The starting design is a 66-residue minibinder that lays two helices against an aminoacyl-tRNA hydrolase from the Terrabacteria group. All structures and outcomes here are computed by a structural model and remain unverified by measurement.

Target sequence: MYAYVLVRTDISLAQQIVQVGHACLEAGRWFVWPDTPCNLVVLSVANVSDLQAAIERIQLAEVRIALFYEPDHQLGLTAACTEPISGAFRRLFRRFPLWNTDGASSARGPPHPVFS

Starting design: SRKLFLMVVYFNQVLEEALQFKKRGMSIEEILEIARKKLEAFKKGMGVSDEEFNEMMSKIEEALNQ

Predicted starting complex, target first:
């Protein structure tokens, strides 16, 4: 089982960590989690518009997603976390870069192998 | 319509959370205050009208009193 977090990368790195935490807490309240280990995958979106578009696509695919609206600093919608999913539903998330320490915007697009 | 879609998604999230708090024994007054704070932040960020906000709050209160 996999739960996917989408977080905006147009906010500070410290805020990205906090907002991921908030989204996970919302999902923890909303959804029933499996007794077996559930993998958590953190993905990046560039801005609020891309996050909104992603949420719409995920909901249309009938995957439940918990949203976090940050009331402070006028940040608004910052992150979201899915219910635990498996199988074919996971394909929805292959289009998003993995979050990393360099800020997730640097991980946009598919990696290209370097040829020598 | 993306705004309207997100309004429905977020309202359902807040409503389901409120019902779970009730099951855990939280008072209806405290539940409504939590829901109000969340929907106020959403209203400010998404430009939700006072009428839409009041309707969402009324629906949550009705659900909690059933």
């Amino acid at each position: 089982m996999y739960a996917y977090v989408l977080v905006r990368t147009d906010i500070s790195l410290a805020q990205q960590i906090v907002q991921v935490g908030h989204a996970c807490l919302e999902a923890g309240r909303w959804f029933v989690w499996p007794d077996t280990p559930c993998n958590l995958v953190v993905l990046s979106v560039a801005n609020v518009s891309d996050l909104q578009a992603a949420i719409e696509r995920i909901q249309l695919a009938e995957v439940r997603i918990a949203l976090f609206y940050e009331p402070d600093h006028q940040l608004g919608l910052t992150a979201a976390c899915t219910e635990p999913i498996s199988g074919a539903f996971r394909r929805l998330f292959r289009r998003f870069p993995l979050w990393n320490t360099d800020g997730a915007s640097s991980a946009r697009g598919p990696p290209h192998p370097v040829f020598s | 319509s993306r705004k309207l879609f997100l309004m429905v998604v977020y309202f359902n999230q807040v409503l389901e959370e409120a019902l779970q708090f009730k099951k855990r024994g939280m008072s209806i007054e405290e539940i409504l205050e939590i829901a109000r704070k969340k929907l106020e932040a959403f209203k400010k960020g998404m430009g939700v009208s006072d009428e839409e906000f009041n309707e969402m709050m009324s629906k949550i209160e009705e659900a909690l009193n059933q």

The binder's first helix runs from the target's helical Gln52, Ile55 and Glu56, across strand residues Leu67 and Tyr69, to Glu26, Arg29 and Trp30 on another helix. Its second helix covers the target's Tyr69 and the loop residue Pro71. Each round modifies the baseline, the best design so far.

Round 1 swaps Tyr10Phe in the first helix, and the variant is predicted to associate less readily than the baseline. Tyr10 rests against the target's Leu67 and Tyr69. Phenylalanine keeps the ring and drops only the hydroxyl, yet the binder can no longer be placed reliably. No hydrogen bond from that hydroxyl is apparent, so the contacts leave the loss unexplained.

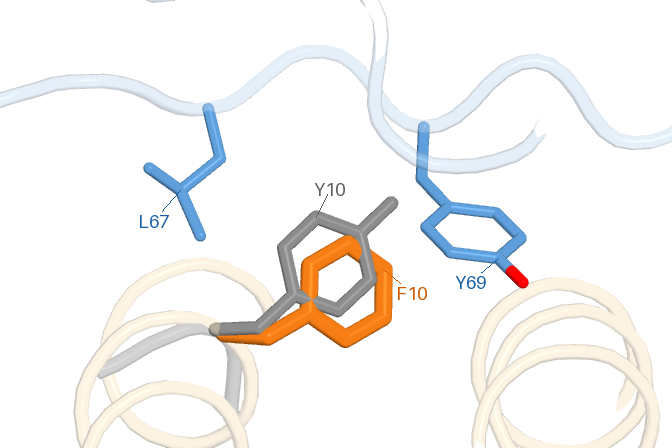
Tyr10Phe beside the target's Leu67 and Tyr69, with the old side chain gray, the new one orange and target residues blue. Only one of the repeated predictions is pictured each time, with dashes for its possible hydrogen bonds; a bond that most other predictions lack is treated as absent in the text.

Round 2 pairs Leu6Phe with Tyr10Phe, both in the first helix; predicted binding is greatly enhanced. Leu6 touches the target's Gln52 and Ile55, whereas Phe6 also reaches Glu56 and Leu67, spanning helix and strand. Phe10 sits on Leu67 and Tyr69 as the tyrosine did. The binder's Arg2 gains a hydrogen bond to Gln52, and its Ala41 now meets Tyr69. Since Tyr10Phe alone was unfavorable, the larger ring at position 6 is the likely source of the gain. Both swaps enter the baseline.

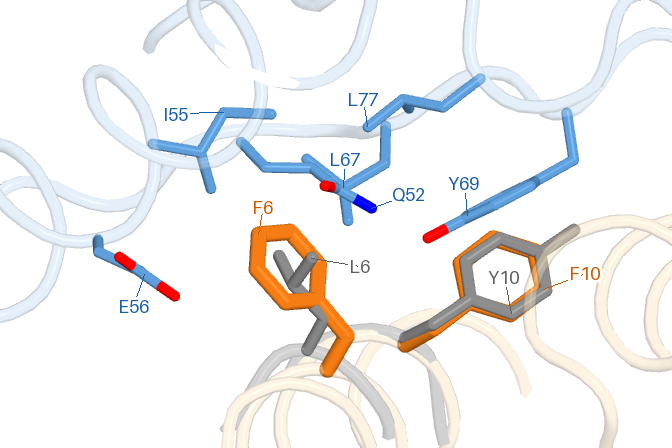
Leu6Phe and Tyr10Phe with the target's Gln52, Ile55, Glu56, Leu67, Tyr69 and Leu77.

Round 3 combines Gln13Ile in the first helix with Phe42Val in the second. Together they appear to disfavor binding strongly in the model, which finds no dependable placement. Gln13 lies against the target's Trp30, Ala66 and Leu67 and hydrogen-bonds to the Leu67 backbone, something an isoleucine side chain cannot do. Valine has much less surface than Phe42 to offer the target's Tyr69. Either loss could be responsible.

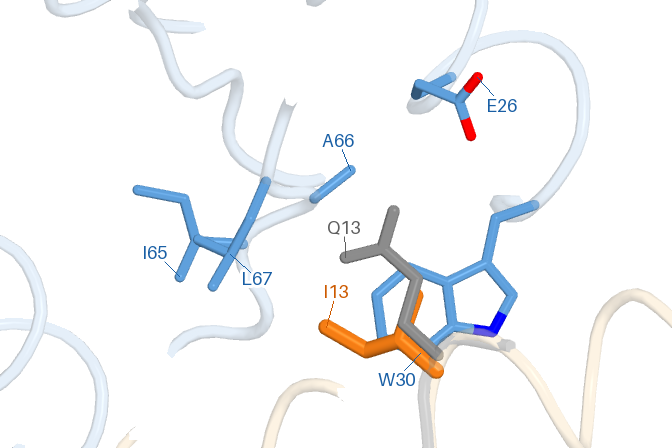
Gln13Ile laid onto the baseline's pose, near the target's Glu26, Trp30, Ala66 and Leu67.

Round 4 swaps Gly45Ala in the second helix, and the variant is expected to associate more readily. Gly45 has no lasting contact, while the new methyl group rests on the target's Tyr69. Alanine also suits a helix better than glycine, so both packing and helix stability may contribute. The gain comes even though the binder's Met46 eases off Tyr69 and its Glu16 loses a salt bridge to the target's Arg64. Ala45 is carried forward.

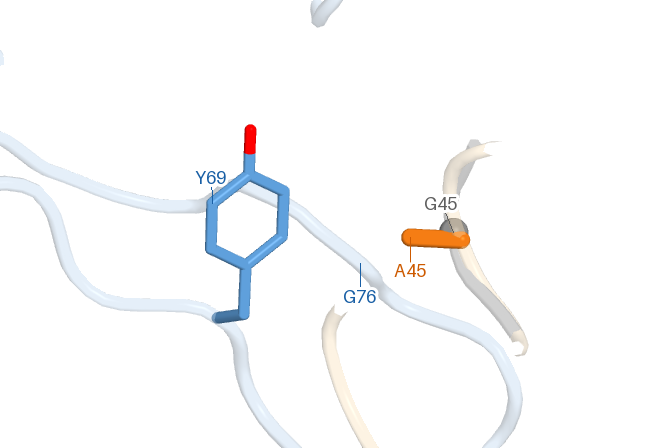
Gly45Ala beside the target's Tyr69 and Gly76.

Round 5 makes Phe42Thr and Lys44Met in the second helix; computed binding is greatly diminished, and the pose is uncertain. In the baseline, Phe42 leans on the target's Tyr69 and Lys44 only grazes Pro71. Trading a broad ring for a small polar group seems the likelier cause, although the swaps are not separated.

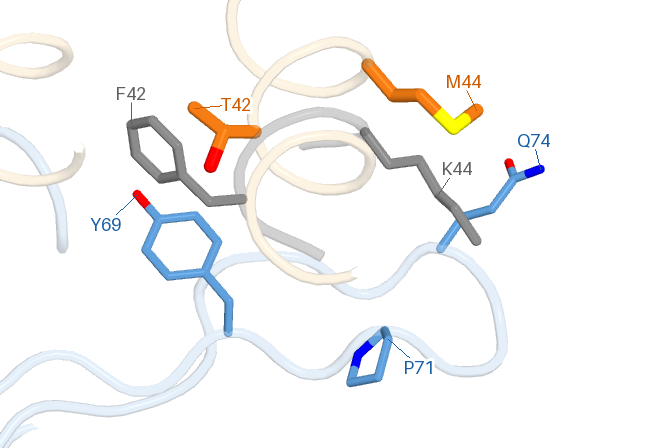
Phe42Thr and Lys44Met with the target's Tyr69, Pro71 and Gln74.

Round 6 combines Phe5Pro and Phe42Ile, a pair predicted to disfavor binding strongly. No reliable complex emerges. Phe5 covers the target's Glu56 and Gln59, and proline both removes that ring and risks distorting the start of the first helix. Isoleucine keeps position 42 hydrophobic but offers Tyr69 no flat face. The blame cannot be divided between them.

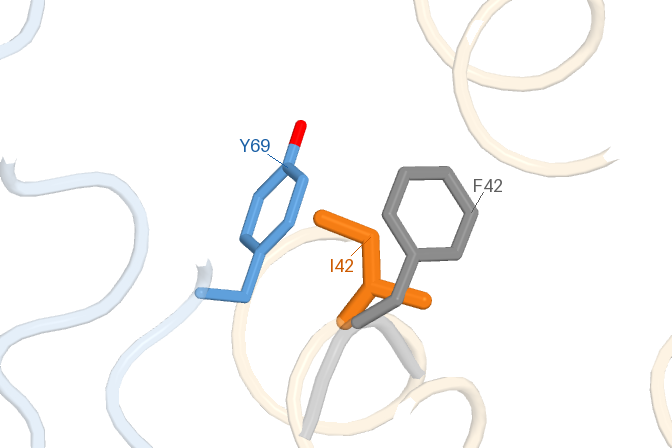
Phe42Ile laid onto the baseline's pose, beside the target's Tyr69.

Round 7 swaps Phe6Leu, restoring the original residue, and the variant is predicted to associate far less readily. Leucine holds only the target's Gln52, giving up Ile55, Glu56 and Leu67. The binder's Arg2 also loses its hydrogen bond to Gln52, and the return of Met46 to the target's Tyr69 does not compensate. This single swap confirms that the model depends on Phe6, probably because the ring fills the space between target helix and strand.

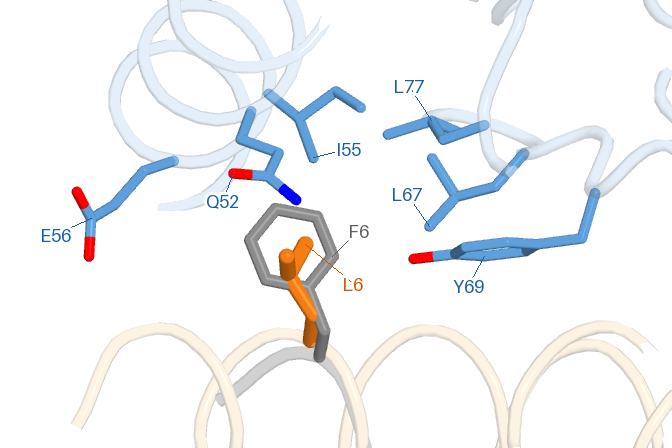
Phe6Leu with the target's Gln52, Ile55, Glu56, Leu67, Tyr69 and Leu77.

Round 8 makes Gln20Met and Phe21Glu late in the first helix; modelled binding is enhanced. Beforehand, Gln20 hydrogen-bonds to the backbone of the target's Trp30 and Phe21 lies on Arg29. Afterward, Met20 merely brushes Arg29, Trp30 and Val32, and Glu21 just reaches Arg29. The neighbors adjust: the binder's Glu17 trades its salt bridge with Arg29 for packing on Trp30, and its Arg24 gains a hydrogen bond to the Arg29 backbone. That rearrangement, or an acid near the target's arginine, may explain the gain, but neither swap is isolated. Both join the baseline.

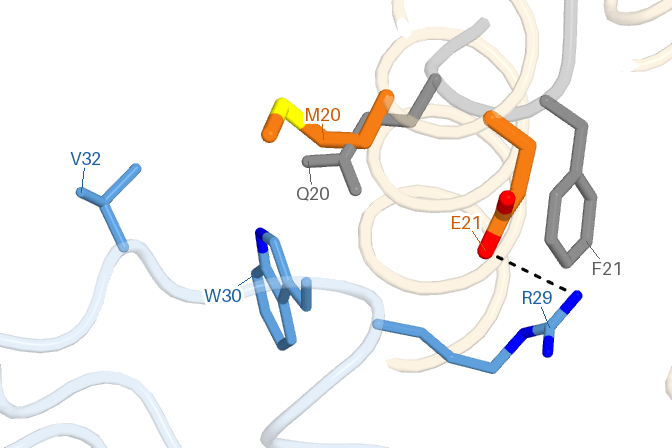
Gln20Met and Phe21Glu with the target's Arg29, Trp30 and Val32.

Round 9 combines Phe6Ala and Arg24Gln at opposite ends of the first helix. In the prediction they strongly disfavor binding, leaving no trustworthy pose. Alanine cannot span the target's Gln52, Ile55, Glu56 and Leu67, and glutamine may be too short to keep Arg24's bond to the Arg29 backbone. Given the cost of leucine at position 6, the missing ring may be explanation enough.

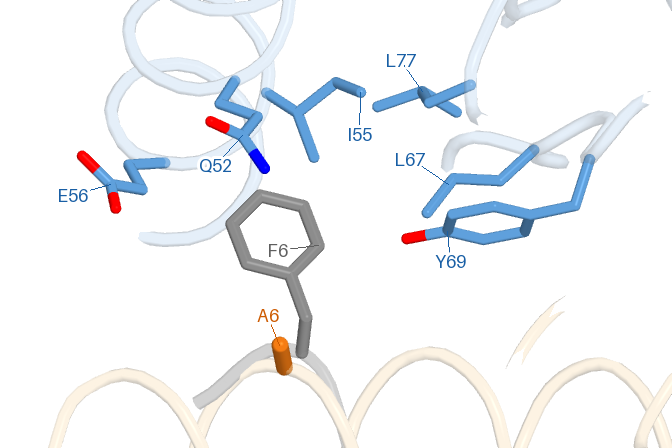
Phe6Ala laid onto the baseline's pose, with the target's Gln52, Ile55, Glu56 and Leu67.

Round 10 swaps Lys38Ser and Ala41Trp in the second helix, and the variant is expected to associate far less readily. Its placement is unresolved. Serine gives up Lys38's salt bridge to the target's Glu26, though it also removes a positive charge near Arg29. Ala41 fits against the target's Tyr69 and Pro71, where tryptophan may have no room. Lost charge pairing and crowding are both plausible.

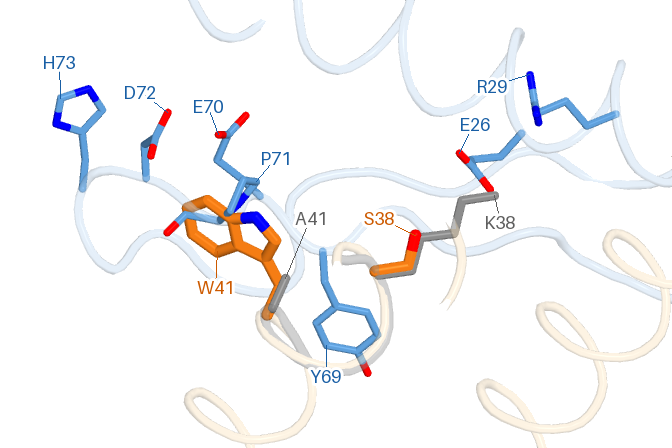
Ala41Trp and Lys38Ser laid onto the baseline's pose, near the target's Glu26, Arg29, Tyr69 and Pro71.

Round 11 makes Val9Ile in the first helix and Lys44His in the second; predicted binding is roughly preserved. Ile9 meets the target's Gln59 and Leu67 just as valine does. Lys44, which by now hydrogen-bonds to the Pro71 backbone, gives way to a histidine that only skims Gln74. Both positions seem tolerant, unless the effects cancel. Neither swap is kept.

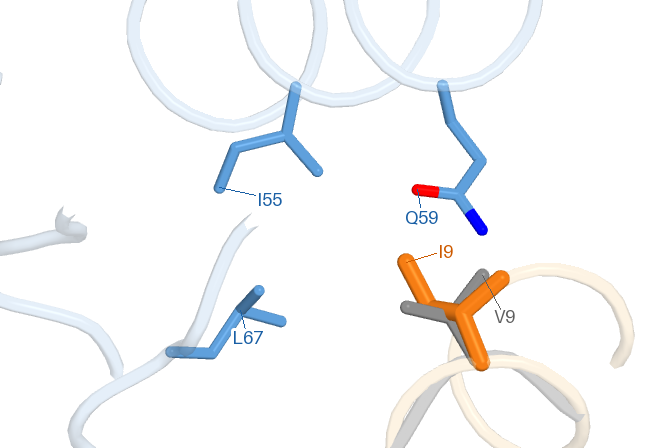
Val9Ile beside the target's Ile55, Gln59 and Leu67.

Round 12 swaps Arg2Leu at the start of the first helix. Taken on its own, it is predicted to disfavor binding strongly, and the binder has no settled position. Arg2 lies along the target's Gln52, hydrogen-bonds to it and forms a salt bridge with Glu56. Leucine can supply neither polar interaction, which suggests that this end of the helix needs a charged anchor.

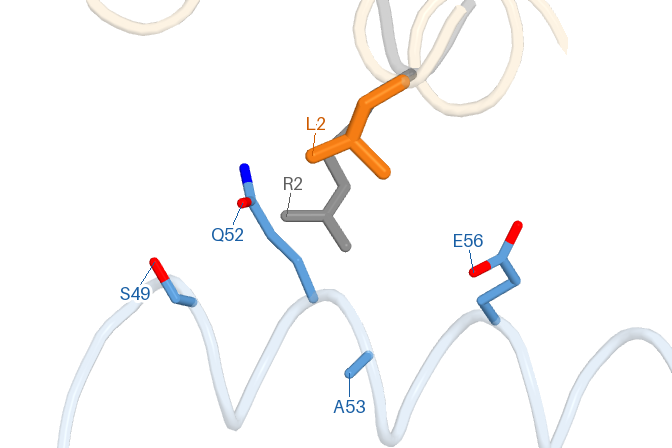
Arg2Leu with the target's Ser49, Gln52, Ala53 and Glu56.

Round 13 swaps Ala45Arg, and the variant is computed to associate far less readily, with no convincing pose. Ala45 sits directly on the target's Tyr69. Since a methyl group improves on glycine while a long charged chain does badly, this second-helix position probably has room for only a small side chain.

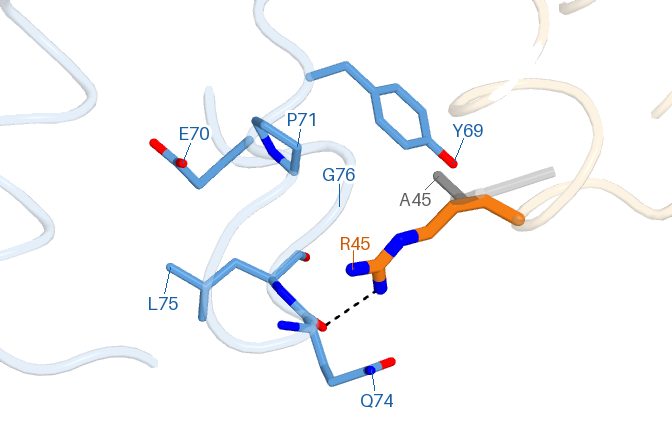
Ala45Arg near the target's Tyr69, Pro71, Gln74 and Gly76.

Round 14 makes Phe42Trp and Lys44Arg; expected binding is greatly diminished, and the complex is poorly defined. Arginine keeps the charge of Lys44 and could in principle still bond to the target's Pro71 backbone. Suspicion therefore falls on tryptophan, which may be too large for Phe42's place against Tyr69. Smaller and larger replacements at position 42 have now fared badly, though always alongside another swap.

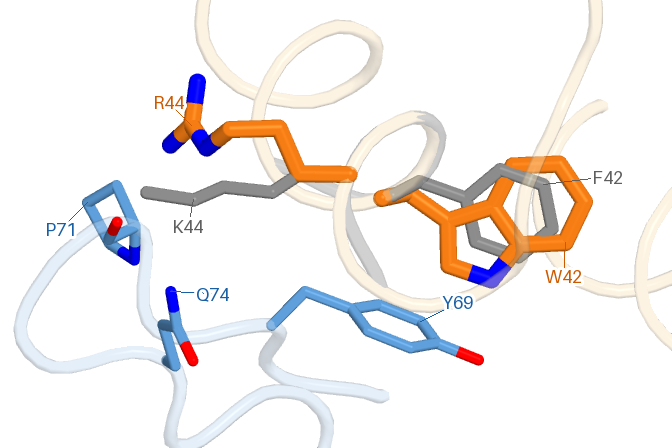
Phe42Trp and Lys44Arg laid onto the baseline's pose, with the target's Tyr69, Pro71 and Gln74.

Round 15 swaps Met46Tyr at the end of the second helix. By itself, it appears in the model to disfavor binding strongly, and no stable placement is found. Met46 makes only glancing contact with the target's Gln52 and Tyr69, so lost contacts hardly explain this. A rigid, bulky ring may not fit where flexible methionine does.

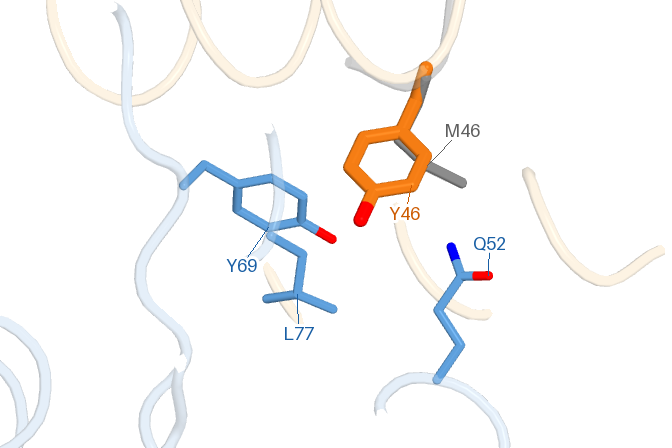
Met46Tyr laid onto the baseline's pose, near the target's Gln52, Tyr69 and Leu77.

Round 16 swaps Phe10Trp and Arg24His in the first helix, and the variant is predicted to associate far less readily. Trp10 still lies on the target's Leu67 and Tyr69. His24 loses the arginine's hydrogen bond to the Arg29 backbone and makes no lasting contact instead. That is the visible loss, but this pair cannot show which swap matters.

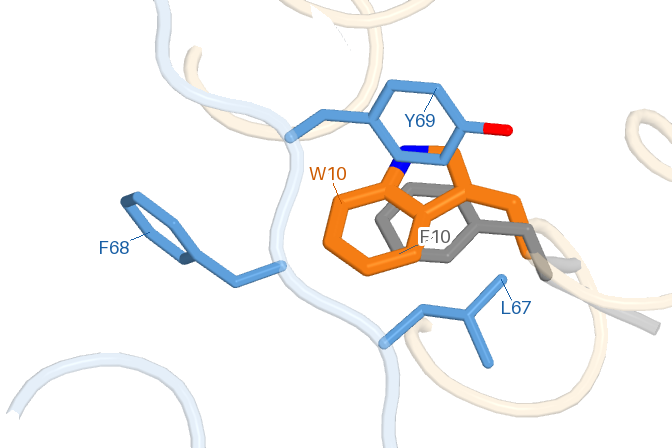
Phe10Trp beside the target's Leu67, Phe68 and Tyr69.

Round 17 makes Phe10Trp alone; modelled binding is greatly diminished. The indole keeps the same partners, the target's Leu67 and Tyr69. Elsewhere, the binder's Met20 settles on Trp30 and its Lys44 loses the bond to the Pro71 backbone. The larger ring may nudge the binder out of its seat, though the contacts only hint at this. Tryptophan suffices for a large drop, so the previous round says little about Arg24.

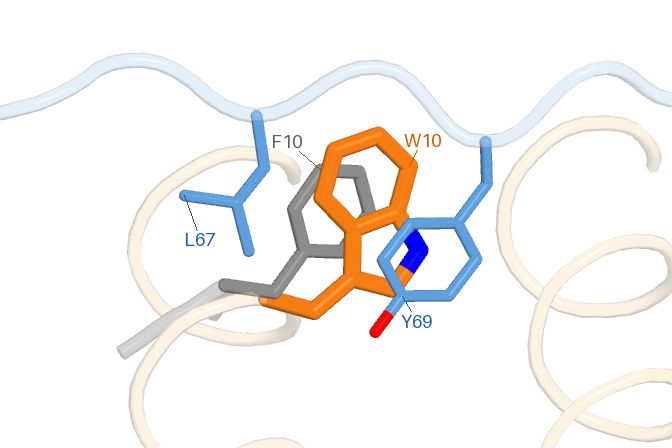
Phe10Trp with the target's Leu67 and Tyr69.

The best design overall is the baseline from round 8, carrying Leu6Phe, Tyr10Phe, Gln20Met, Phe21Glu and Gly45Ala. It is predicted to bind far better than the start, and its interface is modelled with confidence.

Final design: SRKLFFMVVFFNQVLEEALMEKKRGMSIEEILEIARKKLEAFKKAMGVSDEEFNEMMSKIEEALNQ

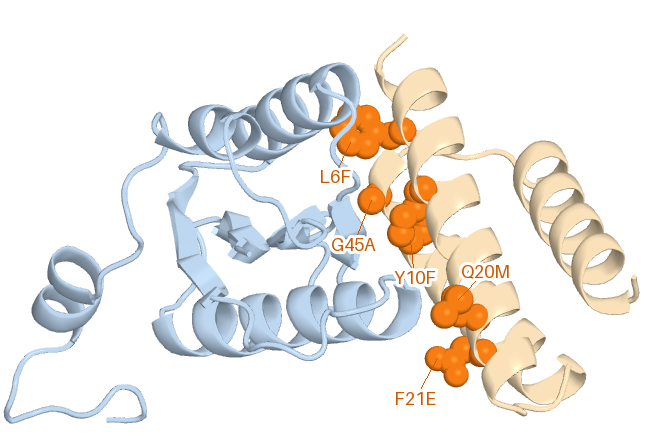
The final complex, target in pale blue and binder in pale orange, with side chains that differ from the start as orange spheres.

The predictions favor a closely fitted hydrophobic center over the target's Ile55, Leu67 and Tyr69. On the binder, the clearest preference is phenylalanine at position 6, bridging helix and strand. Position 10 takes phenylalanine alongside it, although tyrosine is untested with Phe6, and position 9 appears to accept valine or isoleucine. Position 45 wants a small side chain such as alanine. Phe5, Ala41 and Phe42 seem worth keeping, on evidence from paired swaps only.

Around that center, the predictions favor polar anchors, above all Arg2 against the target's Gln52 and Glu56. Less certainly, they support the binder's Gln13 at the Leu67 backbone and Lys38 at Glu26. Met20 with Glu21 is favored as a pair near the target's Arg29 and Trp30. The changes to avoid are shrinking position 6, removing the charge at position 2, and adding bulk around the target's Tyr69, where Trp10, Arg45 and Tyr46 each sharply weaken predicted binding.